# Minibinder variants against a Maf-like protein from Tritrichomonadida

The target is a Maf-like protein from Tritrichomonadida, possibly a single domain of it.

Target sequence: MPNFFVRKNENSYLLSFMKVILGSSSKWRQNLAKKHLGYDVSLLPADIDEKKVAHEANPKTPQEHTTVIAKAKLEHLLTKVTDPKTIIICCDTIVYFDGNILEKPTDHDDCVNMIKMWSKNGDRTEIYTAVAIGSTEPRIILSAVERADVVMTRDLKDEEIEPYIKESGCIQSSGSVIVESLIDMNAAVIDGDQTVIEGLPISCVKRMIEEIAKKF

Starting binder sequence: MTITAKLRLLSVDEDVPATENGPYATYELVLTRRDGGRVRRIIYIIEVYPNDALEIAENLLDAFEAEA

Predicted complex (target, then binder):
Amino acid sequence: MPNFFVRKNENSYLLSFMKVILGSSSKWRQNLAKKHLGYDVSLLPADIDEKKVAHEANPKTPQEHTTVIAKAKLEHLLTKVTDPKTIIICCDTIVYFDGNILEKPTDHDDCVNMIKMWSKNGDRTEIYTAVAIGSTEPRIILSAVERADVVMTRDLKDEEIEPYIKESGCIQSSGSVIVESLIDMNAAVIDGDQTVIEGLPISCVKRMIEEIAKKF
Amino acid sequence: MTITAKLRLLSVDEDVPATENGPYATYELVLTRRDGGRVRRIIYIIEVYPNDALEIAENLLDAFEAEA
Repeated sequence: MPNFFVRKNENSYLLSFMKVILGSSSKWRQNLAKKHLGYDVSLLPADIDEKKVAHEANPKTPQEHTTVIAKAKLEHLLTKVTDPKTIIICCDTIVYFDGNILEKPTDHDDCVNMIKMWSKNGDRTEIYTAVAIGSTEPRIILSAVERADVVMTRDLKDEEIEPYIKESGCIQSSGSVIVESLIDMNAAVIDGDQTVIEGLPISCVKRMIEEIAKKF
Repeated sequence: MTITAKLRLLSVDEDVPATENGPYATYELVLTRRDGGRVRRIIYIIEVYPNDALEIAENLLDAFEAEA
């Protein structure tokens, strides 16, 4: 038997039954979704060629770049999922520094080189996360993109780089940026919403889900 | 504190059949809040029939204002 809950609020008693699917294979996003969304969330990663999608779209801005990928993931999953009243959440995150998209480092030397690139006092690394959310029936598609920055407040010393790599696990992260570690080292601050940097902008996601669910 | 909202029609999806409420269309909503030198900007893309787009945009703006 499906479970229903009733909450009393200015909108009276609202009874809803819906499925929420997270279209991601990212452990970071999976953990954020479980912690913050408050729904039973099923996982269904989108199997698309992200480089081909970006290349064919020829995006002119980081916002457009990450939005087109998030939407492509969503559109792919909407061809697979047919159950009505199902909400699908897809995301993409770009690390952007000095006019360049920084991907995961390919090896330890690449990791060191990336860190040296962005680790001077006043350096600003831009993080863009797009989220695309859609419903199956009724069909509603919303997306949002938001920026937040990691701002260095001092230089990293050369002797700090190897301990940072070892302790943060940054070799597994785009741009070799682990903002929590940089904050713990008193080396950076965040300008913007931290959940954007973490890869799932929670306030935008909750608002978009609420708008879609109202139409069920 | 200053809040601005800009809503514009981007395109109409000719491949989705129209209903009595009009064609399925894509709108851009840009919300910007400026507060003490800090700027938060969110770009929403809304793909719905016309009647729903305005309602959704107003609700997103209300939530954006309330979170300030």

All structures and binding effects described here were computed, and none was measured.

## The binder's third strand and first helix

Y44R/I56K was predicted to bind much more weakly than the starting design. Y44, on the binder's third strand, had rested against target A144 and M208, and I56, on its first helix, against target L142 and E211. The variant could not be placed reliably on the target, perhaps because both mutations brought a charge onto a largely nonpolar surface.

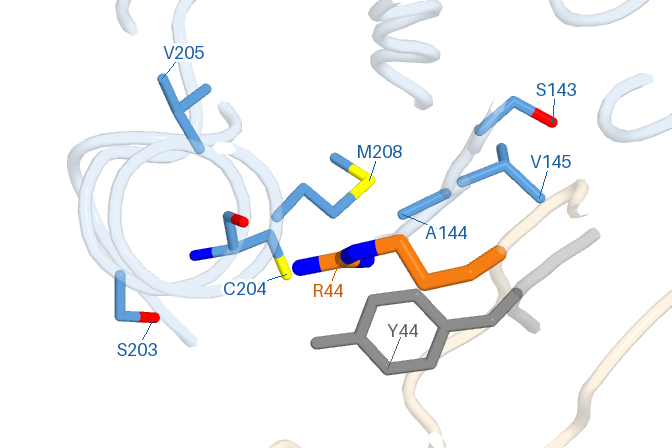
Y44R, with the variant laid onto the earlier design's pose near target A144, C204 and M208 (old side chain gray, new one orange, target residues blue). Dashes in these pictures mark polar contacts in a single prediction; a bond that most other predictions lack is treated as absent in the text.

N59K/E67Q was expected to hurt binding severely. On the binder helix, N59 had donated a hydrogen bond to target E211, and E67 had formed a salt bridge with target R207. Lysine might in principle pair with E211, but glutamine lacks the charge that complements R207. No dependable binding mode emerged, so neither new side chain could be assessed.

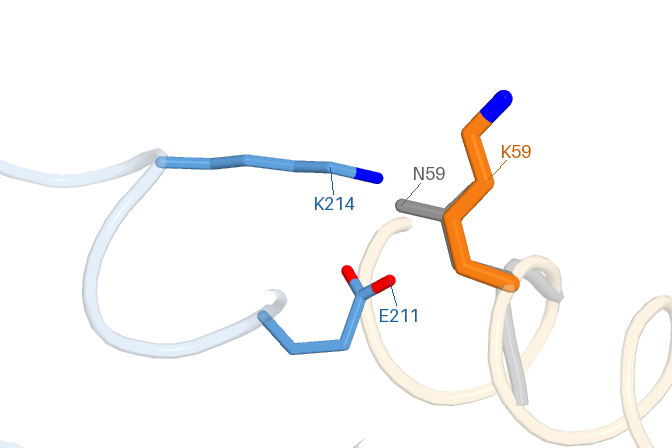
N59K beside target E211 and K214.

With L60Y/E67K, predicted binding was far weaker. Both original helix residues had engaged target R207, L60 by packing and E67 by charge. The arrangement of the complex became uncertain. Crowding by the larger tyrosine and repulsion between lysine and R207 were both plausible causes.

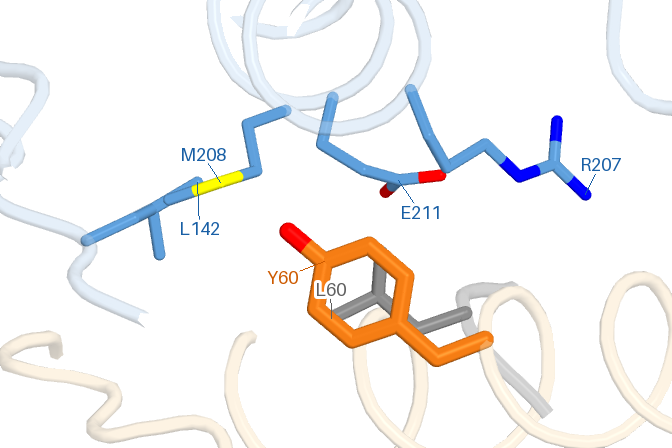
L60Y among target L142, R207, M208 and E211.

Y44L/A63G was less likely to bind, by the model, and the starting design remained the running best. Leucine kept the contact with target A144 but no longer reached M208, while glycine only grazed target R207, against which A63 had packed. Both mutations thus reduced contact, and glycine may also have loosened the helix.

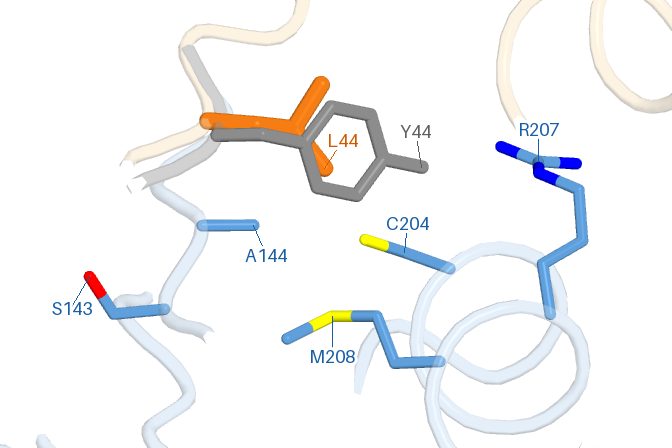
Y44L near target A144, R207 and M208.

## The margin of the interface

R38N/E58R was predicted to bind more tightly and became the running best. Binder R38 had only brushed target D191, N38 made no lasting contact, and position 58 had none before or after. Elsewhere, Y24 in a binder loop gained a hydrogen bond to the backbone of target R139. Contacts at the mutated sites did not explain the gain.

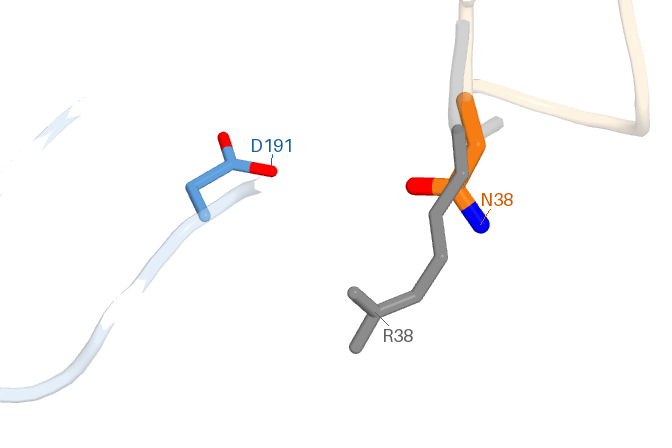
R38N near target D191.

## Along the paired strands

Y44F/E47S was predicted to destabilize the complex greatly. Phenylalanine preserved the packing on target A144 and M208. Serine kept the backbone hydrogen bond to target I141 but lost the packing that E47 had made against that residue. The shorter, uncharged side chain at 47 was therefore the likelier cause, although this variant did not separate the two.

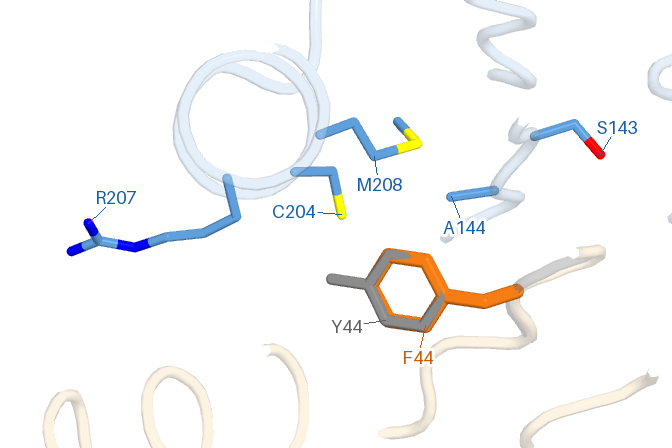
Y44F beside target A144, C204 and M208.

R40H/Y44M was expected to hurt considerably. Binder R40 had formed a salt bridge with target E146 and a hydrogen bond with S203, whereas the shorter, mostly neutral histidine made only a hydrogen bond to E146. Methionine still touched target A144 and M208, and binder L60 gained contact with target E211. The lost ion pair may have mattered, as may the loss of the rigid ring at 44.

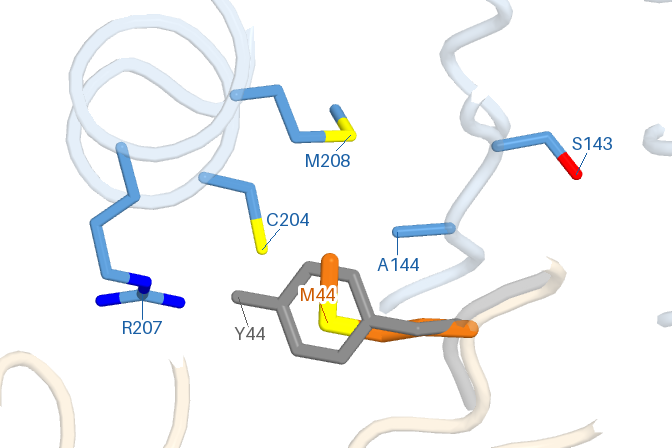
Y44M beside target A144, C204 and M208.

Predicted binding was much weaker with I42N. The isoleucine had lain against target E146 and C204, whereas asparagine scarcely met E146. Binder R40 also lost its bonds to target E146 and S203, and binder Y24 lost its bond to target R139. A nonpolar side chain here appeared both to cover the target surface and to support the neighboring polar contacts.

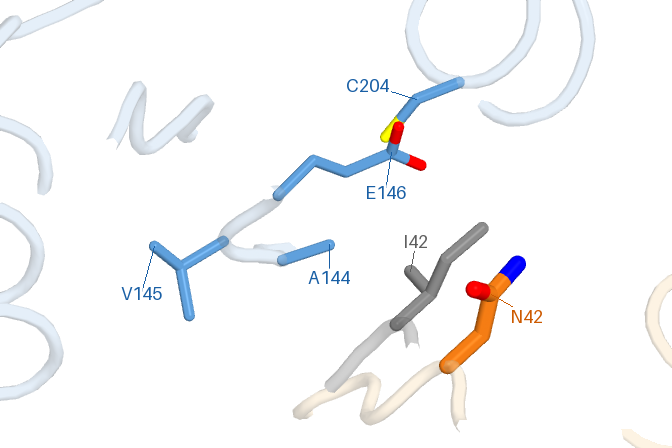
I42N near target A144, V145, E146 and C204.

I43A made the binder far less likely to bind, by the model. The backbone hydrogen bond to target V145 survived, but alanine was too short to pack against that residue. Other contacts shifted: binder I42, Y44 and E67 newly met target A144, C204 and S203, respectively, while the hydrogen bonds from binder Y24 to target R139 and from binder R40 to target S203 disappeared. Backbone pairing seemed insufficient without a side chain covering V145.

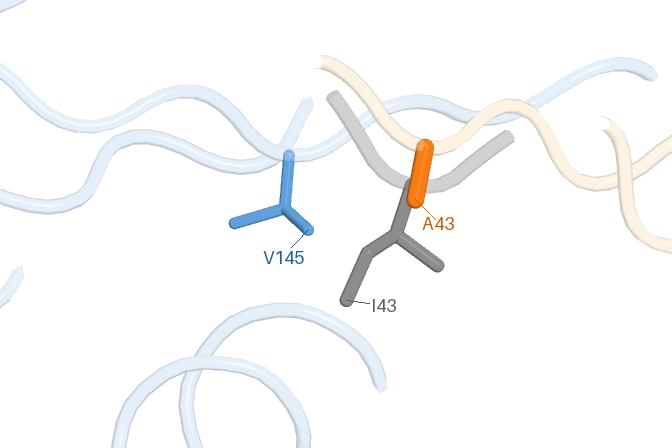
I43A opposite target V145.

I45Q was predicted to stabilize the complex and was carried forward with R38N/E58R. Isoleucine had contributed only a backbone hydrogen bond to target S143. Glutamine retained it and added a hydrogen bond to target K71, which suggested that a long polar side chain suited this spot. The gain came even though binder Y24 lost its bond to target R139 and binder V48 its packing on target I140.

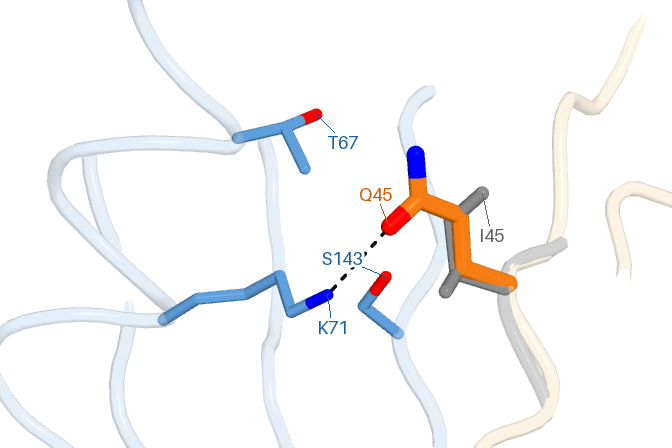
I45Q with target T67, K71 and S143.

Y24V/Q45V was predicted to bind much more weakly than the new running best. Valine at 45 still paired with the backbone of target S143 but could not hydrogen bond to K71. In the binder loop, the slight contact between Y24 and target R139 vanished. The result was consistent with a preference for glutamine at 45, though the loop mutation may have contributed.

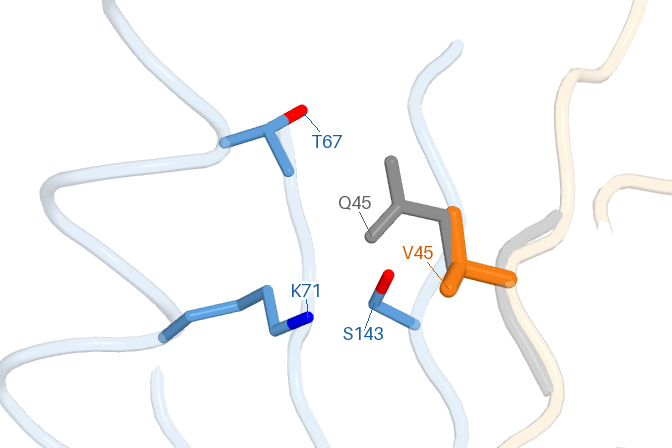
Q45V with target T67, K71 and S143.

## Side chains across the strand and helix

R40F/I56Y was expected to hurt binding. Phenylalanine leaned on target E146 but gave up the arginine's salt bridges to E146 and D193 and its hydrogen bond to S203. Tyrosine kept the contacts with target L142 and E211 and extended to I140. Binder Y44 also gained contact with target C204, while binder D52 lost its salt bridge to target K215. The added packing apparently did not offset the lost polar interactions.

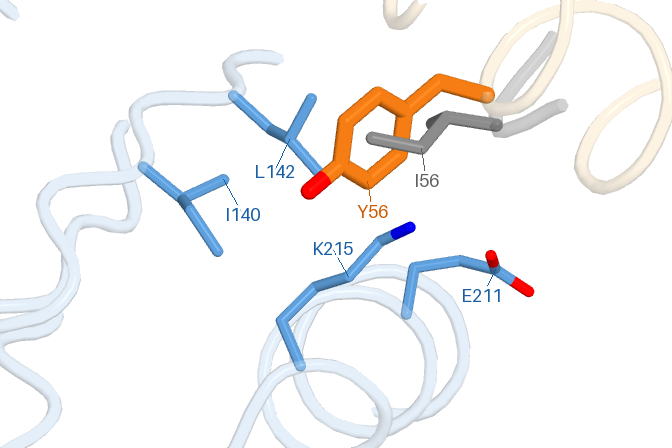
I56Y among target I140, L142, E211 and K215.

I43L left predicted binding essentially unchanged and was not kept. Leucine maintained both the backbone hydrogen bond and the packing with target V145, losing only the contact that I43 had made with target Q63. Together with I43A, this suggested that nonpolar bulk over V145 mattered more than the exact branching.

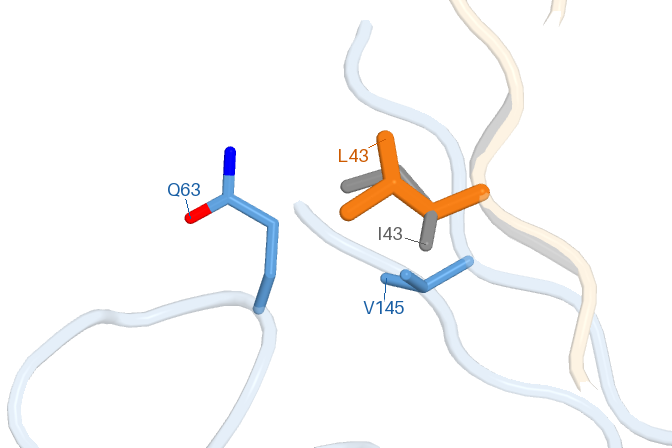
I43L beside target Q63 and V145.

For N38R/V48A, predicted binding was stronger, and this variant became the running best. The restored arginine at 38, like the asparagine, had no persistent target contact. Alanine removed the marginal contact between binder V48 and target I140. These contacts offered no explanation, and the gain could not be assigned to either mutation.

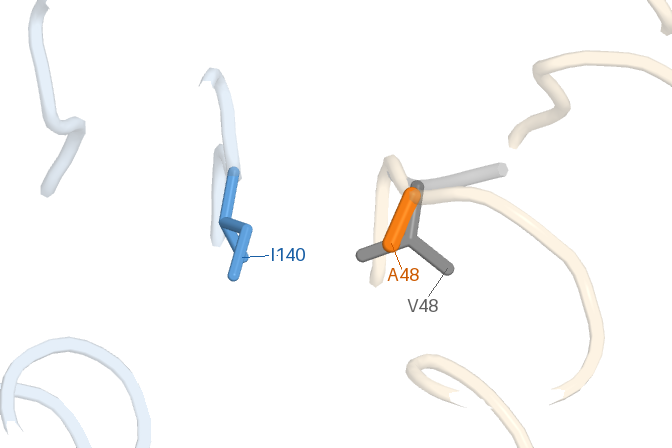
V48A near target I140.

Y44F on its own was expected neither to help nor to hurt appreciably, and tyrosine was retained. The ring still packed on target A144 and M208, and only the hydrogen bond that Y44 had by then formed with target R207 was lost. The hydroxyl thus seemed dispensable. This also pointed to E47S as the main liability in Y44F/E47S, although that pair was tested in an earlier background.

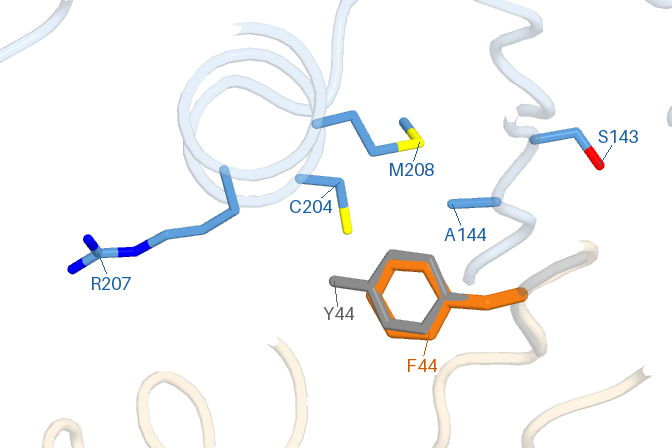
Y44F near target A144, R207 and M208.

## The whole interface

The best design overall carried I45Q, V48A and E58R, with position 38 back to arginine. It was predicted to bind much more tightly than the starting design, and its interface was modelled with confidence.

Final binder sequence: MTITAKLRLLSVDEDVPATENGPYATYELVLTRRDGGRVRRIIYQIEAYPNDALEIARNLLDAFEAEA

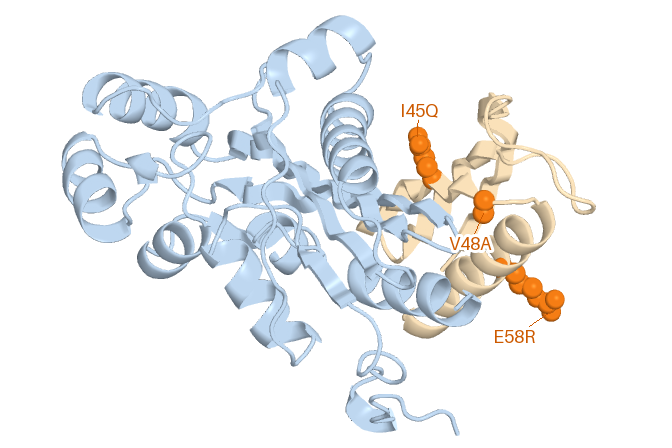
The final complex, with the target in pale blue, the binder in pale orange and side chains that differ from the start as orange spheres.

The predictions favored a binder strand whose residues 43, 45 and 47 paired with the backbone of target V145, S143 and I141. Single mutations supported a nonpolar side chain at binder 42 against target E146 and C204, isoleucine or leucine at 43 over target V145, and glutamine at 45 to reach target K71. Either tyrosine or phenylalanine served at 44, over target A144 and M208.

Evidence for the other positions came from double mutations and modelled contacts. It favored binder R40 facing target E146, D193 and S203, and binder E47 packing on target I141 and pairing with R139. On the binder helix, it favored compact nonpolar residues at 56, 60 and 63, a hydrogen bond from 59 to target E211, and acidic residues at 52 and 55 for target K215 and at 67 for target R207.

The predictions disfavored asparagine at binder 42 and alanine at 43. Less certainly, they argued against positive charges at 44 and 56, shortening 47, and removing the charge at 40 or 67.